The target was chorismate mutase from Comamonadaceae.

Target sequence: MSQAINNVQHCTTMDDVRRHIDALDDVLVPLLVTRGGYMTQAARIKQDASQVRDEERIQAIVDRVRARTLIEGGEPDVMEAIYRSMMEAYIAHEHREFARLRQTAAHEG

Starting minibinder sequence: SPEAARNLAILKKYSAQLMDAFDEYLRIKKAGGGKASEADKKRIIGKLREAARKFNKELPKDDKDLRRRLNAVADYLIKVVGQ

The two are predicted to dock like this:
């Protein structure tokens, strides 16, 4: 019972495992694209590029994600590593969006 | 199964209470420039402990996995708030 809370179905072949993983990625990718869209909004709202990296916010996200992973019965160290790598990619993306939006606004202004 | 549905409901109920208390702590920290007062920390830890007291009472005595998972979350959050 408690082992089934996370909805992982038992697989007997690697083809079944890969099929389930591919289906999960179809759900995850749109969510991550949406999350990236909020980086563009954060870049628009922030006053200067020094505001893009927020270490207190990064740690708050990590703490929250670790707790959520424990609730789901997962491995918090694994999830933290995933989220830290993801956040580095999003921070780099936000910097590019910040520069792009300021160049566009300066030329229009 | 009926047992799976009951355990999922308990997990959802108490994980929500734990995360709500922790989200309140995070709001307090943000408003305080990255810090929370000792009084606020004690109040949040009190909420976390109360939720833990309730789920330990409500969980079936034989469900060691769900009890372990919810206690691990509560213990982790208490540790983070108390730092």
């Amino acid at each position: 019972m408690s082992q089934a809370i996370n909805n992982v179905q038992h697989c007997t072949t690697m083809d079944d495992v890969r099929r389930h993983i591919d289906a999960l990625d179809d759900v995850l990718v749109p969510l991550l694209v949406t999350r990236g869209g909020y980086m563009t909004q954060a870049a628009r709202i922030k006053q200067d590029a020094s505001q893009v990296r927020d270490e207190e916010r990064i740690q708050a996200i990590v703490d929250r994600v670790r707790a959520r992973t424990l609730i789901e019965g997962g491995e918090p160290d694994v999830m933290e590593a995933i989220y830290r790598s993801m956040m580095e990619a999003y921070i780099a993306h936000e910097h590019r969006e910040f520069a792009r939006l300021r160049q566009t606004a300066a030329h229009e202004g | 199964s009926p047992e799976a549905a009951r355990n999922l409901a308990i997990l959802k109920k108490y994980s929500a209470q734990l995360m709500d208390a922790f989200d309140e702590y995070l709001r307090i920290k943000k408003a305080g420039g990255g810090k929370a007062s000792e009084a606020d920390k004690k109040r949040i830890i009190g909420k976390l402990r109360e939720a833990a007291r309730k789920f330990n009472k409500e969980l079936p005595k034989d469900d060691k996995d769900l009890r372990r998972r919810l206690n691990a979350v509560a213990d982790y959050l208490i540790k983070v708030v108390g730092q």

All structures described here, and all gains, losses and ties in binding, were computed rather than measured.

## Trial 1: D23I

Once D23I was in the binder, predicted affinity was lower. D23, on helix 1, had formed a salt bridge with target R64, whereas isoleucine only grazed that arginine. Binder L11 also lost its contact with target I5, and the backbone of binder G34 gained a hydrogen bond to target E56. Losing the charge pair probably outweighed that gain, and the starting design remained the parent.

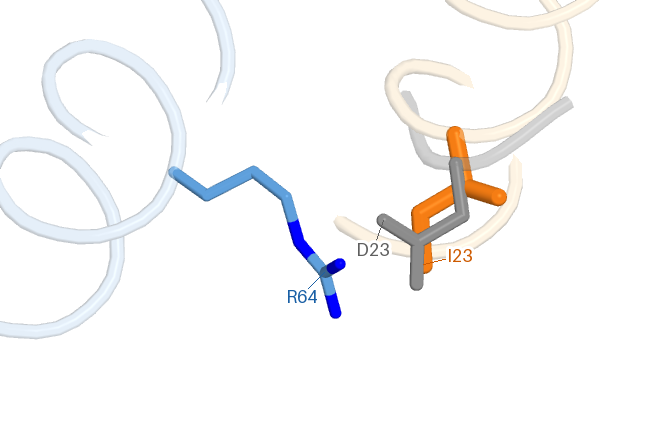
D23I beside target R64, with the old side chain in gray, the new one in orange and the target in blue. In every panel, a dashed line is a polar contact in that particular model; the text counts only contacts that most of the models share.

## Trial 2: F22Y and D23Y

The binder carrying F22Y and D23Y was predicted to bind far worse than the parent. On helix 1, F22 had rested against target D63 and R64, next to the D23 salt bridge. The variant could not be placed reliably on the target, so its contacts were unknown. Lost charge and added bulk were both plausible causes, and neither replacement was kept.

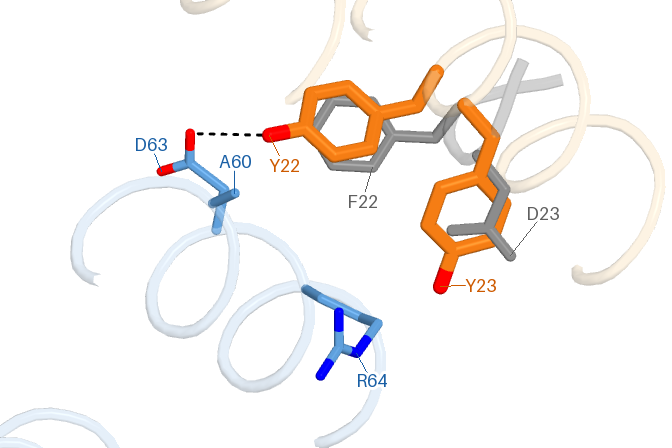
F22Y and D23Y with target A60, D63 and R64.

## Trial 3: L8I and D23N

L8I with D23N yielded a binder expected to grip the target less firmly than the parent. On helix 1, L8 had brushed target I5, while I8 made no lasting contact. N23 still reached target R64, but through a hydrogen bond in place of the salt bridge. Read alongside D23I, this suggested that the negative charge mattered, although L8I may have contributed. Both were dropped.

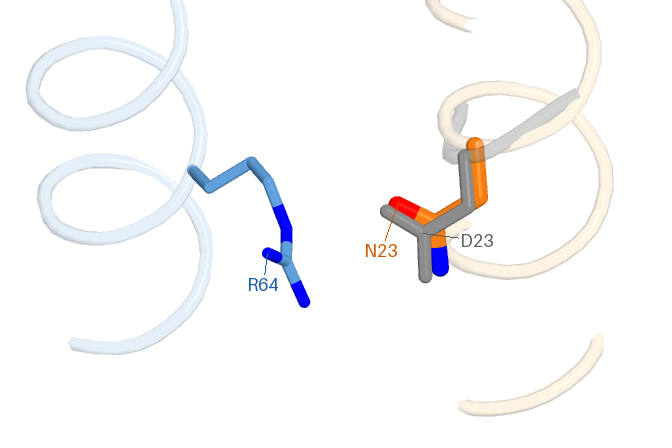
D23N with target R64.

## Trial 4: Y76N

When the binder took on Y76N, its modelled engagement with the target was severely impaired. Y76, on helix 3, had hydrogen-bonded to target D63 and lain across target R66, A67 and L70. With asparagine, no dependable binding arrangement emerged. A short amide can form hydrogen bonds, but presumably could not cover the same surface as the ring. Y76 stayed.

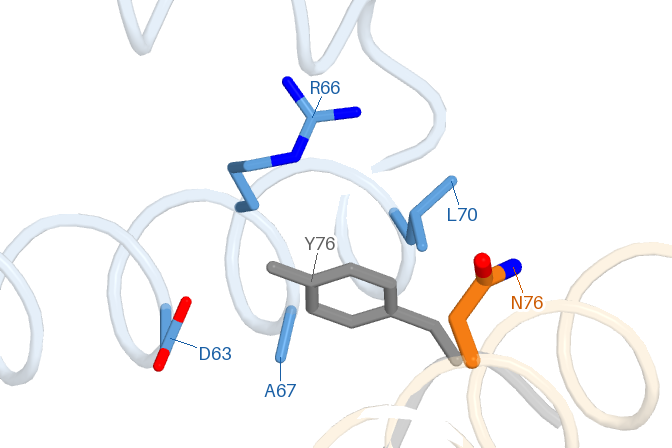
Y76N, laid onto the parent's pose, with target D63, R66, A67 and L70.

## Trial 5: L8M

With L8M in the sequence, computed affinity was about the same. The flexible methionine settled against target I5, which leucine had only skimmed. Closer contact at this target loop apparently added little, and the parent was retained.

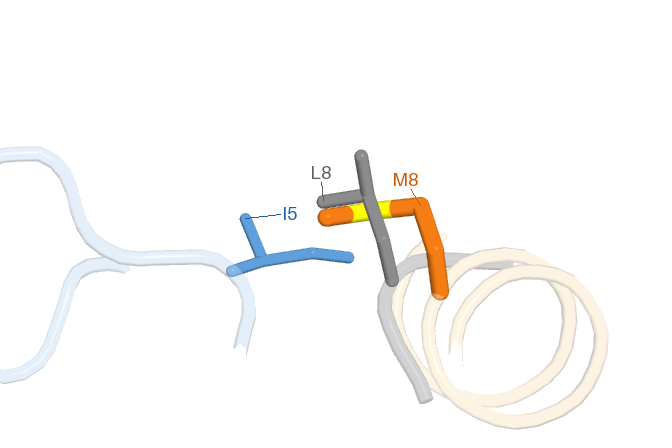
L8M with target I5.

## Trial 6: A4M and Y76H

The binder carrying A4M and Y76H roughly matched the parent in predicted binding. Position 4, on helix 1, had no stable target contact before or after. H76 still lay against target R66, A67 and L70, and hydrogen-bonded to the backbone of target D63. Binder A72 gained contact with target L70, while binder R69 lost its hydrogen bond to the target E72 backbone.

The contrast with Y76N suggested that a ring with a polar group suited this site. Neither replacement was carried forward.

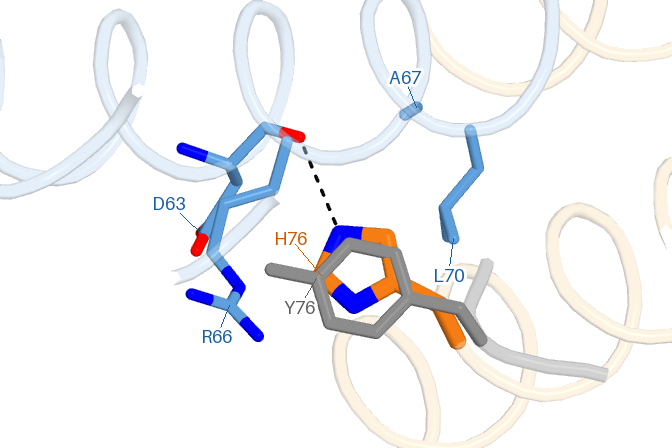
Y76H with target D63, R66, A67 and L70.

## Trial 7: M19A and L77V

M19A with L77V gave a binder predicted to hold the target far less firmly. M19, on helix 1, had covered target R64, A67 and I71, and L77 had met A67 from helix 3. No trustworthy placement was found for the variant. Shortening both side chains may have hollowed out the hydrophobic packing around target A67, but their separate effects were unknown. Both were discarded.

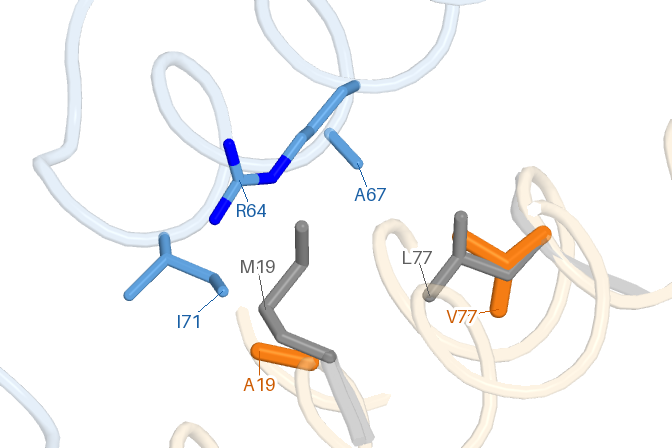
M19A and L77V with target R64, A67 and I71.

## Trial 8: N7L and D63T

When the binder took on N7L and D63T, its predicted engagement was preserved. Position 7, on helix 1, made no persistent target contact with either side chain. The binder's own D63, in a loop, had grazed target S2, and threonine lost that touch. Both positions seemed peripheral, and the parent stayed as it was.

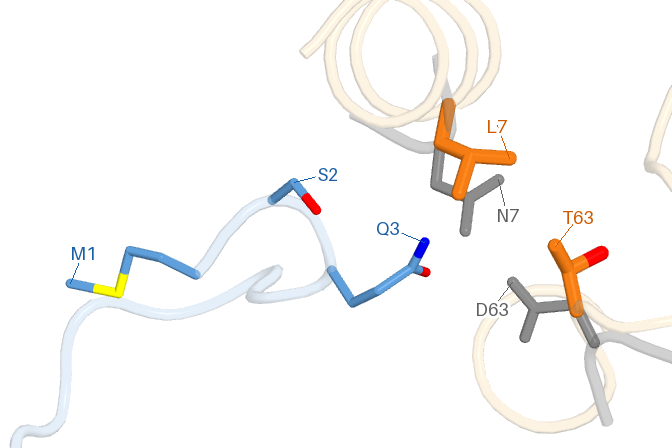
Binder N7L and D63T with target M1, S2 and Q3.

## Trial 9: A4K

Once A4K was in place, expected affinity was essentially unchanged. Lysine, like alanine and methionine before it, found no steady partner on the target. Binder L8 gained contact with target I5, without evident benefit, and the replacement was not kept.

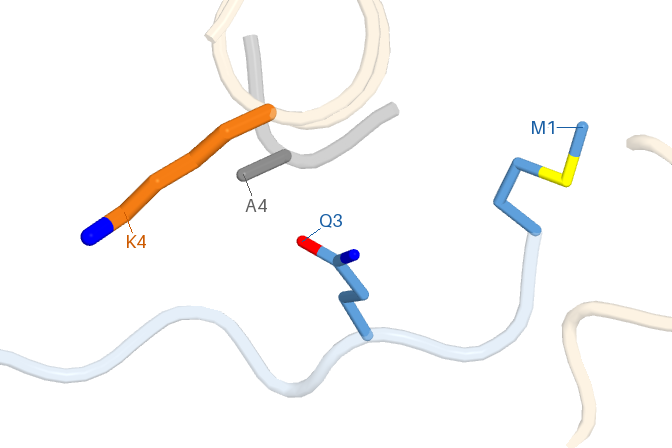
A4K with target M1 and Q3.

## Trial 10: F22L

The binder carrying F22L outperformed the parent in predicted binding. Phenylalanine had contacted target D63 and R64, while leucine kept only R64. On helix 3, binder L66 gained contact with target I5, and binder L77 lost target A67. These contacts did not clearly explain the gain, though a smaller hydrophobic side chain may have fitted the target helix more comfortably. This variant became the parent.

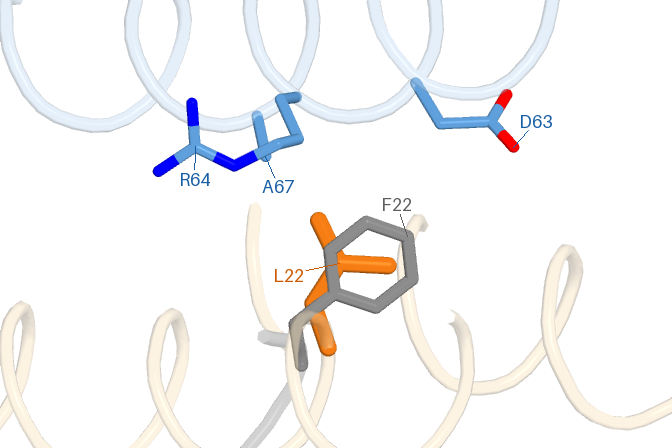
F22L with target D63, R64 and A67.

## Trial 11: N7S

N7S yielded a binder computed to grip about as firmly as the new parent. Asparagine and serine each only brushed target I5. Binder L66 lost its contact with I5 at no apparent cost, suggesting that this packing mattered little. N7S was set aside.

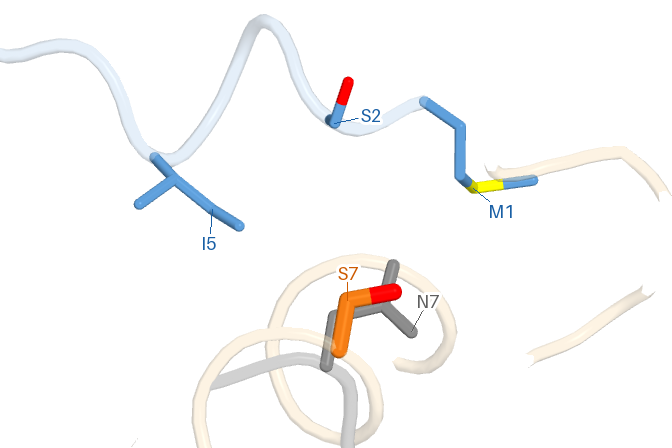
N7S with target M1, S2 and I5.

## Trial 12: G34N and R69Y

When the binder took on G34N and R69Y, its modelled engagement fell sharply. G34, in a loop, had lightly touched target E56. R69, on helix 3, had hydrogen-bonded to the backbone of target I71 and rested on G73, where the target helix gave way to a loop. The variant's placement was too uncertain to show new contacts, and neither replacement could be blamed alone. Both were dropped.

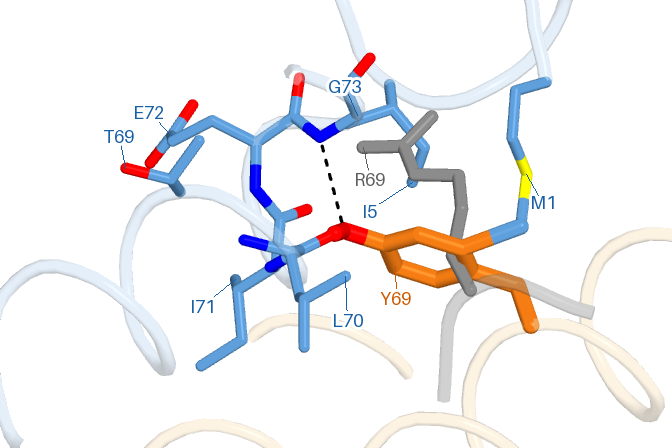
R69Y with target residues including I5, I71, E72 and G73.

## Trial 13: R69Q

With R69Q in the sequence, predicted affinity was far lower. Glutamine kept the hydrogen bond to the target I71 backbone but lost contact with target G73, and binder L66 came away from target I5. A hydrogen bond alone therefore seemed insufficient. The C-terminal end of a helix exposes backbone carbonyls, which probably suited arginine's long reach and positively charged guanidinium group. R69 stayed.

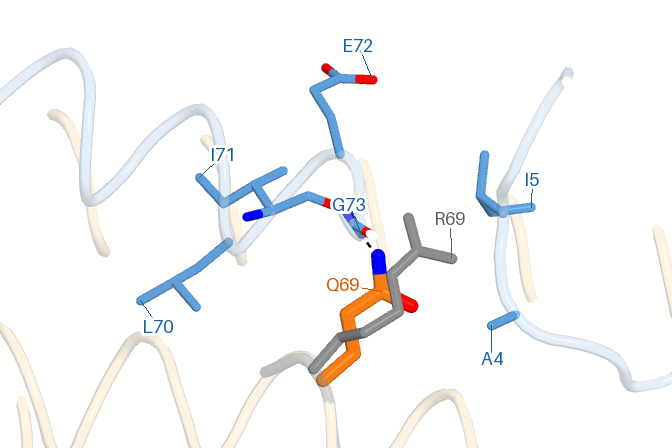
R69Q with target residues including I5, I71, E72 and G73.

## Trial 14: L66Y

The binder carrying L66Y was about level with the parent in computed binding. Tyrosine gave up leucine's contact with target I5 and found no steady substitute. Binder Y76 gained a hydrogen bond to target D63 but lost contact with target A67. These shifts may have been minor or offsetting, and the parent was unchanged.

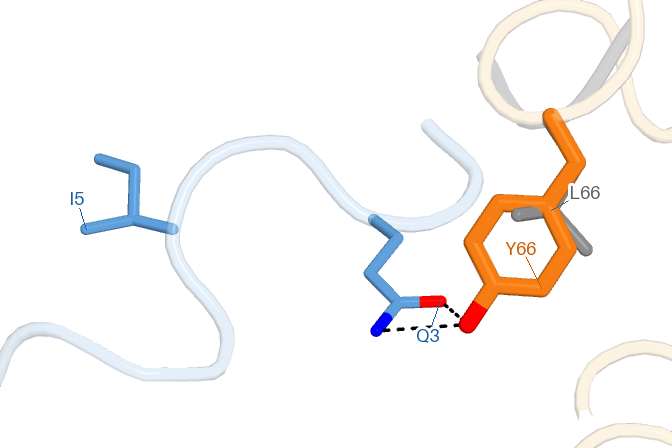
L66Y with target Q3 and I5.

## Trial 15: K30R and L66Y

K30R with L66Y yielded a binder predicted to grip more firmly than the parent. K30, on helix 1, had scarcely reached target E56, whereas arginine formed salt bridges with target D54 and E56. Y66 again lost the contact with target I5. Binder R69 gained packing against target E72, and binder L77 regained target A67.

Because L66Y alone had been neutral, K30R was the likely source of the gain, perhaps because its broad guanidinium group could span the acidic pair. Both replacements entered the parent.

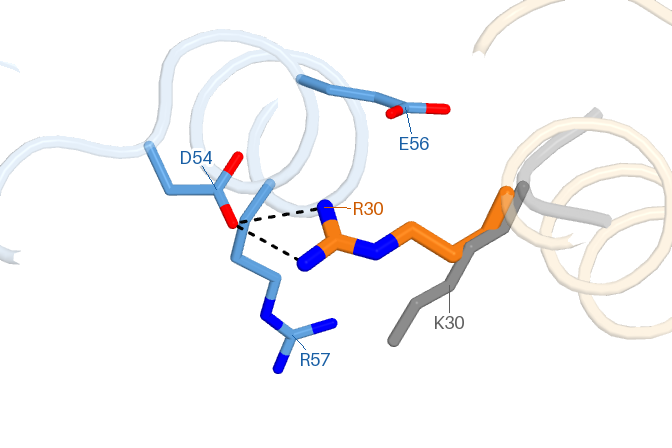
K30R with target D54, E56 and R57.

## Trial 16: S15K and R69K

When the binder took on S15K and R69K, its expected engagement was greatly weakened. On helix 1, K15 kept serine's contact with target I71 and added a salt bridge to target E72. K69, however, lay against target I5, giving up arginine's hydrogen bonds to the target I71 and E72 backbone and its packing against E72 and G73.

Elsewhere, binder M19 lost target A67, binder L26 lost target R64, and binder R30 lost its bridge to target E56. Binder Y66 gained contact with target I5, and binder Y76 a hydrogen bond to target R66. Positive charge alone seemed insufficient at position 69, although S15K may have shared the blame. Neither was kept.

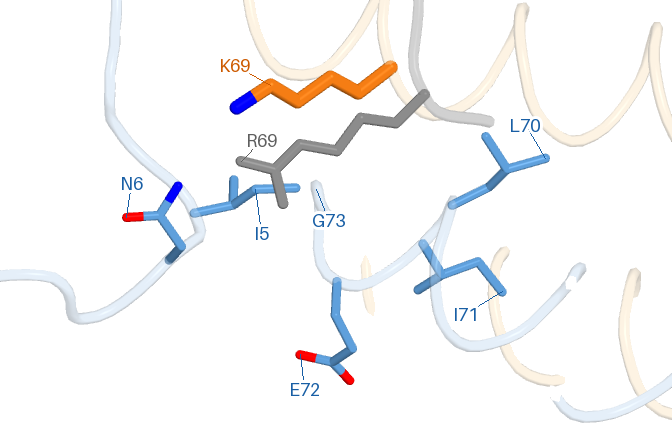
R69K with target residues including I5, I71, E72 and G73.

## Trial 17: V73A

Once V73A was in the sequence, predicted affinity was higher. On helix 3, valine had contacted target A67, L70 and I71, while alanine touched only I71. Binder R69 gained packing against target I71, and binder M19 lost target A67. The contacts alone did not account for the gain, but alanine favors helices more than valine does and may also have eased crowding. V73A was kept.

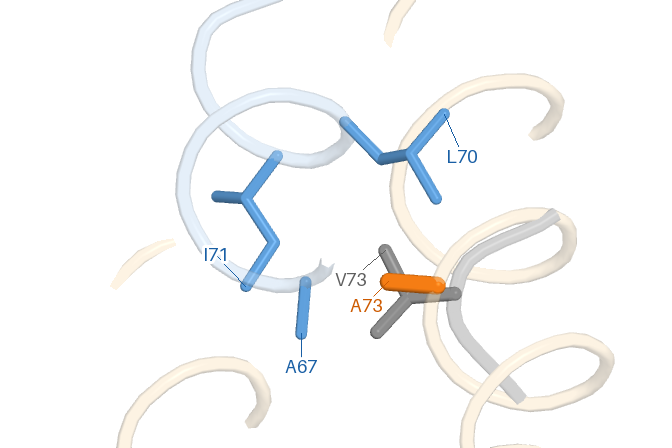
V73A with target A67, L70 and I71.

## The final design

The best design carried F22L, K30R, L66Y and V73A. It was predicted to bind far better than the start, with a confidently modelled interface.

Final sequence: SPEAARNLAILKKYSAQLMDALDEYLRIKRAGGGKASEADKKRIIGKLREAARKFNKELPKDDKDYRRRLNAAADYLIKVVGQ

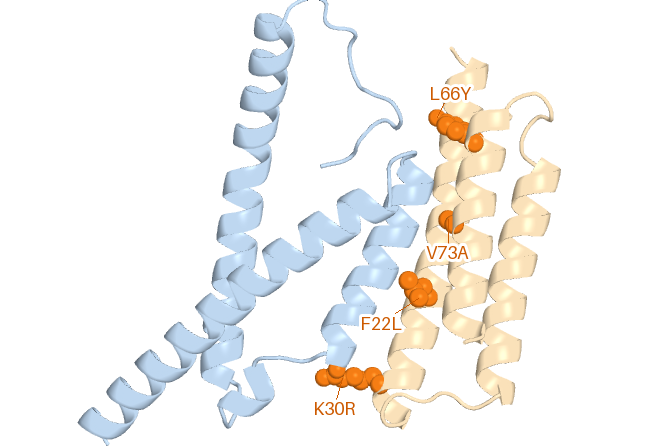
The final complex, with the target in pale blue, the binder in pale orange and side chains that differ from the start as orange spheres.

## What this target wanted

On binder helix 1, the predictions favored complementary charges: aspartate at 23 for target R64, and arginine at 30 for target D54 and E56. Hydrophobic binder residues M19, L22 and L26 lay around target R64. On helix 3, they favored arginine at 69 against target I71 to G73, and a hydrogen-bonding ring at 76 across target D63, R66, A67 and L70, with binder L77 and V80 packing alongside.

Smaller side chains were favored at binder positions 22 and 73, while the replacements tried at 4, 7, 8, 63 and 66 showed no clear benefit of their own. The predictions argued against neutralizing binder D23, replacing R69, swapping the ring at 76 for a short amide, or shortening M19 and L77 together.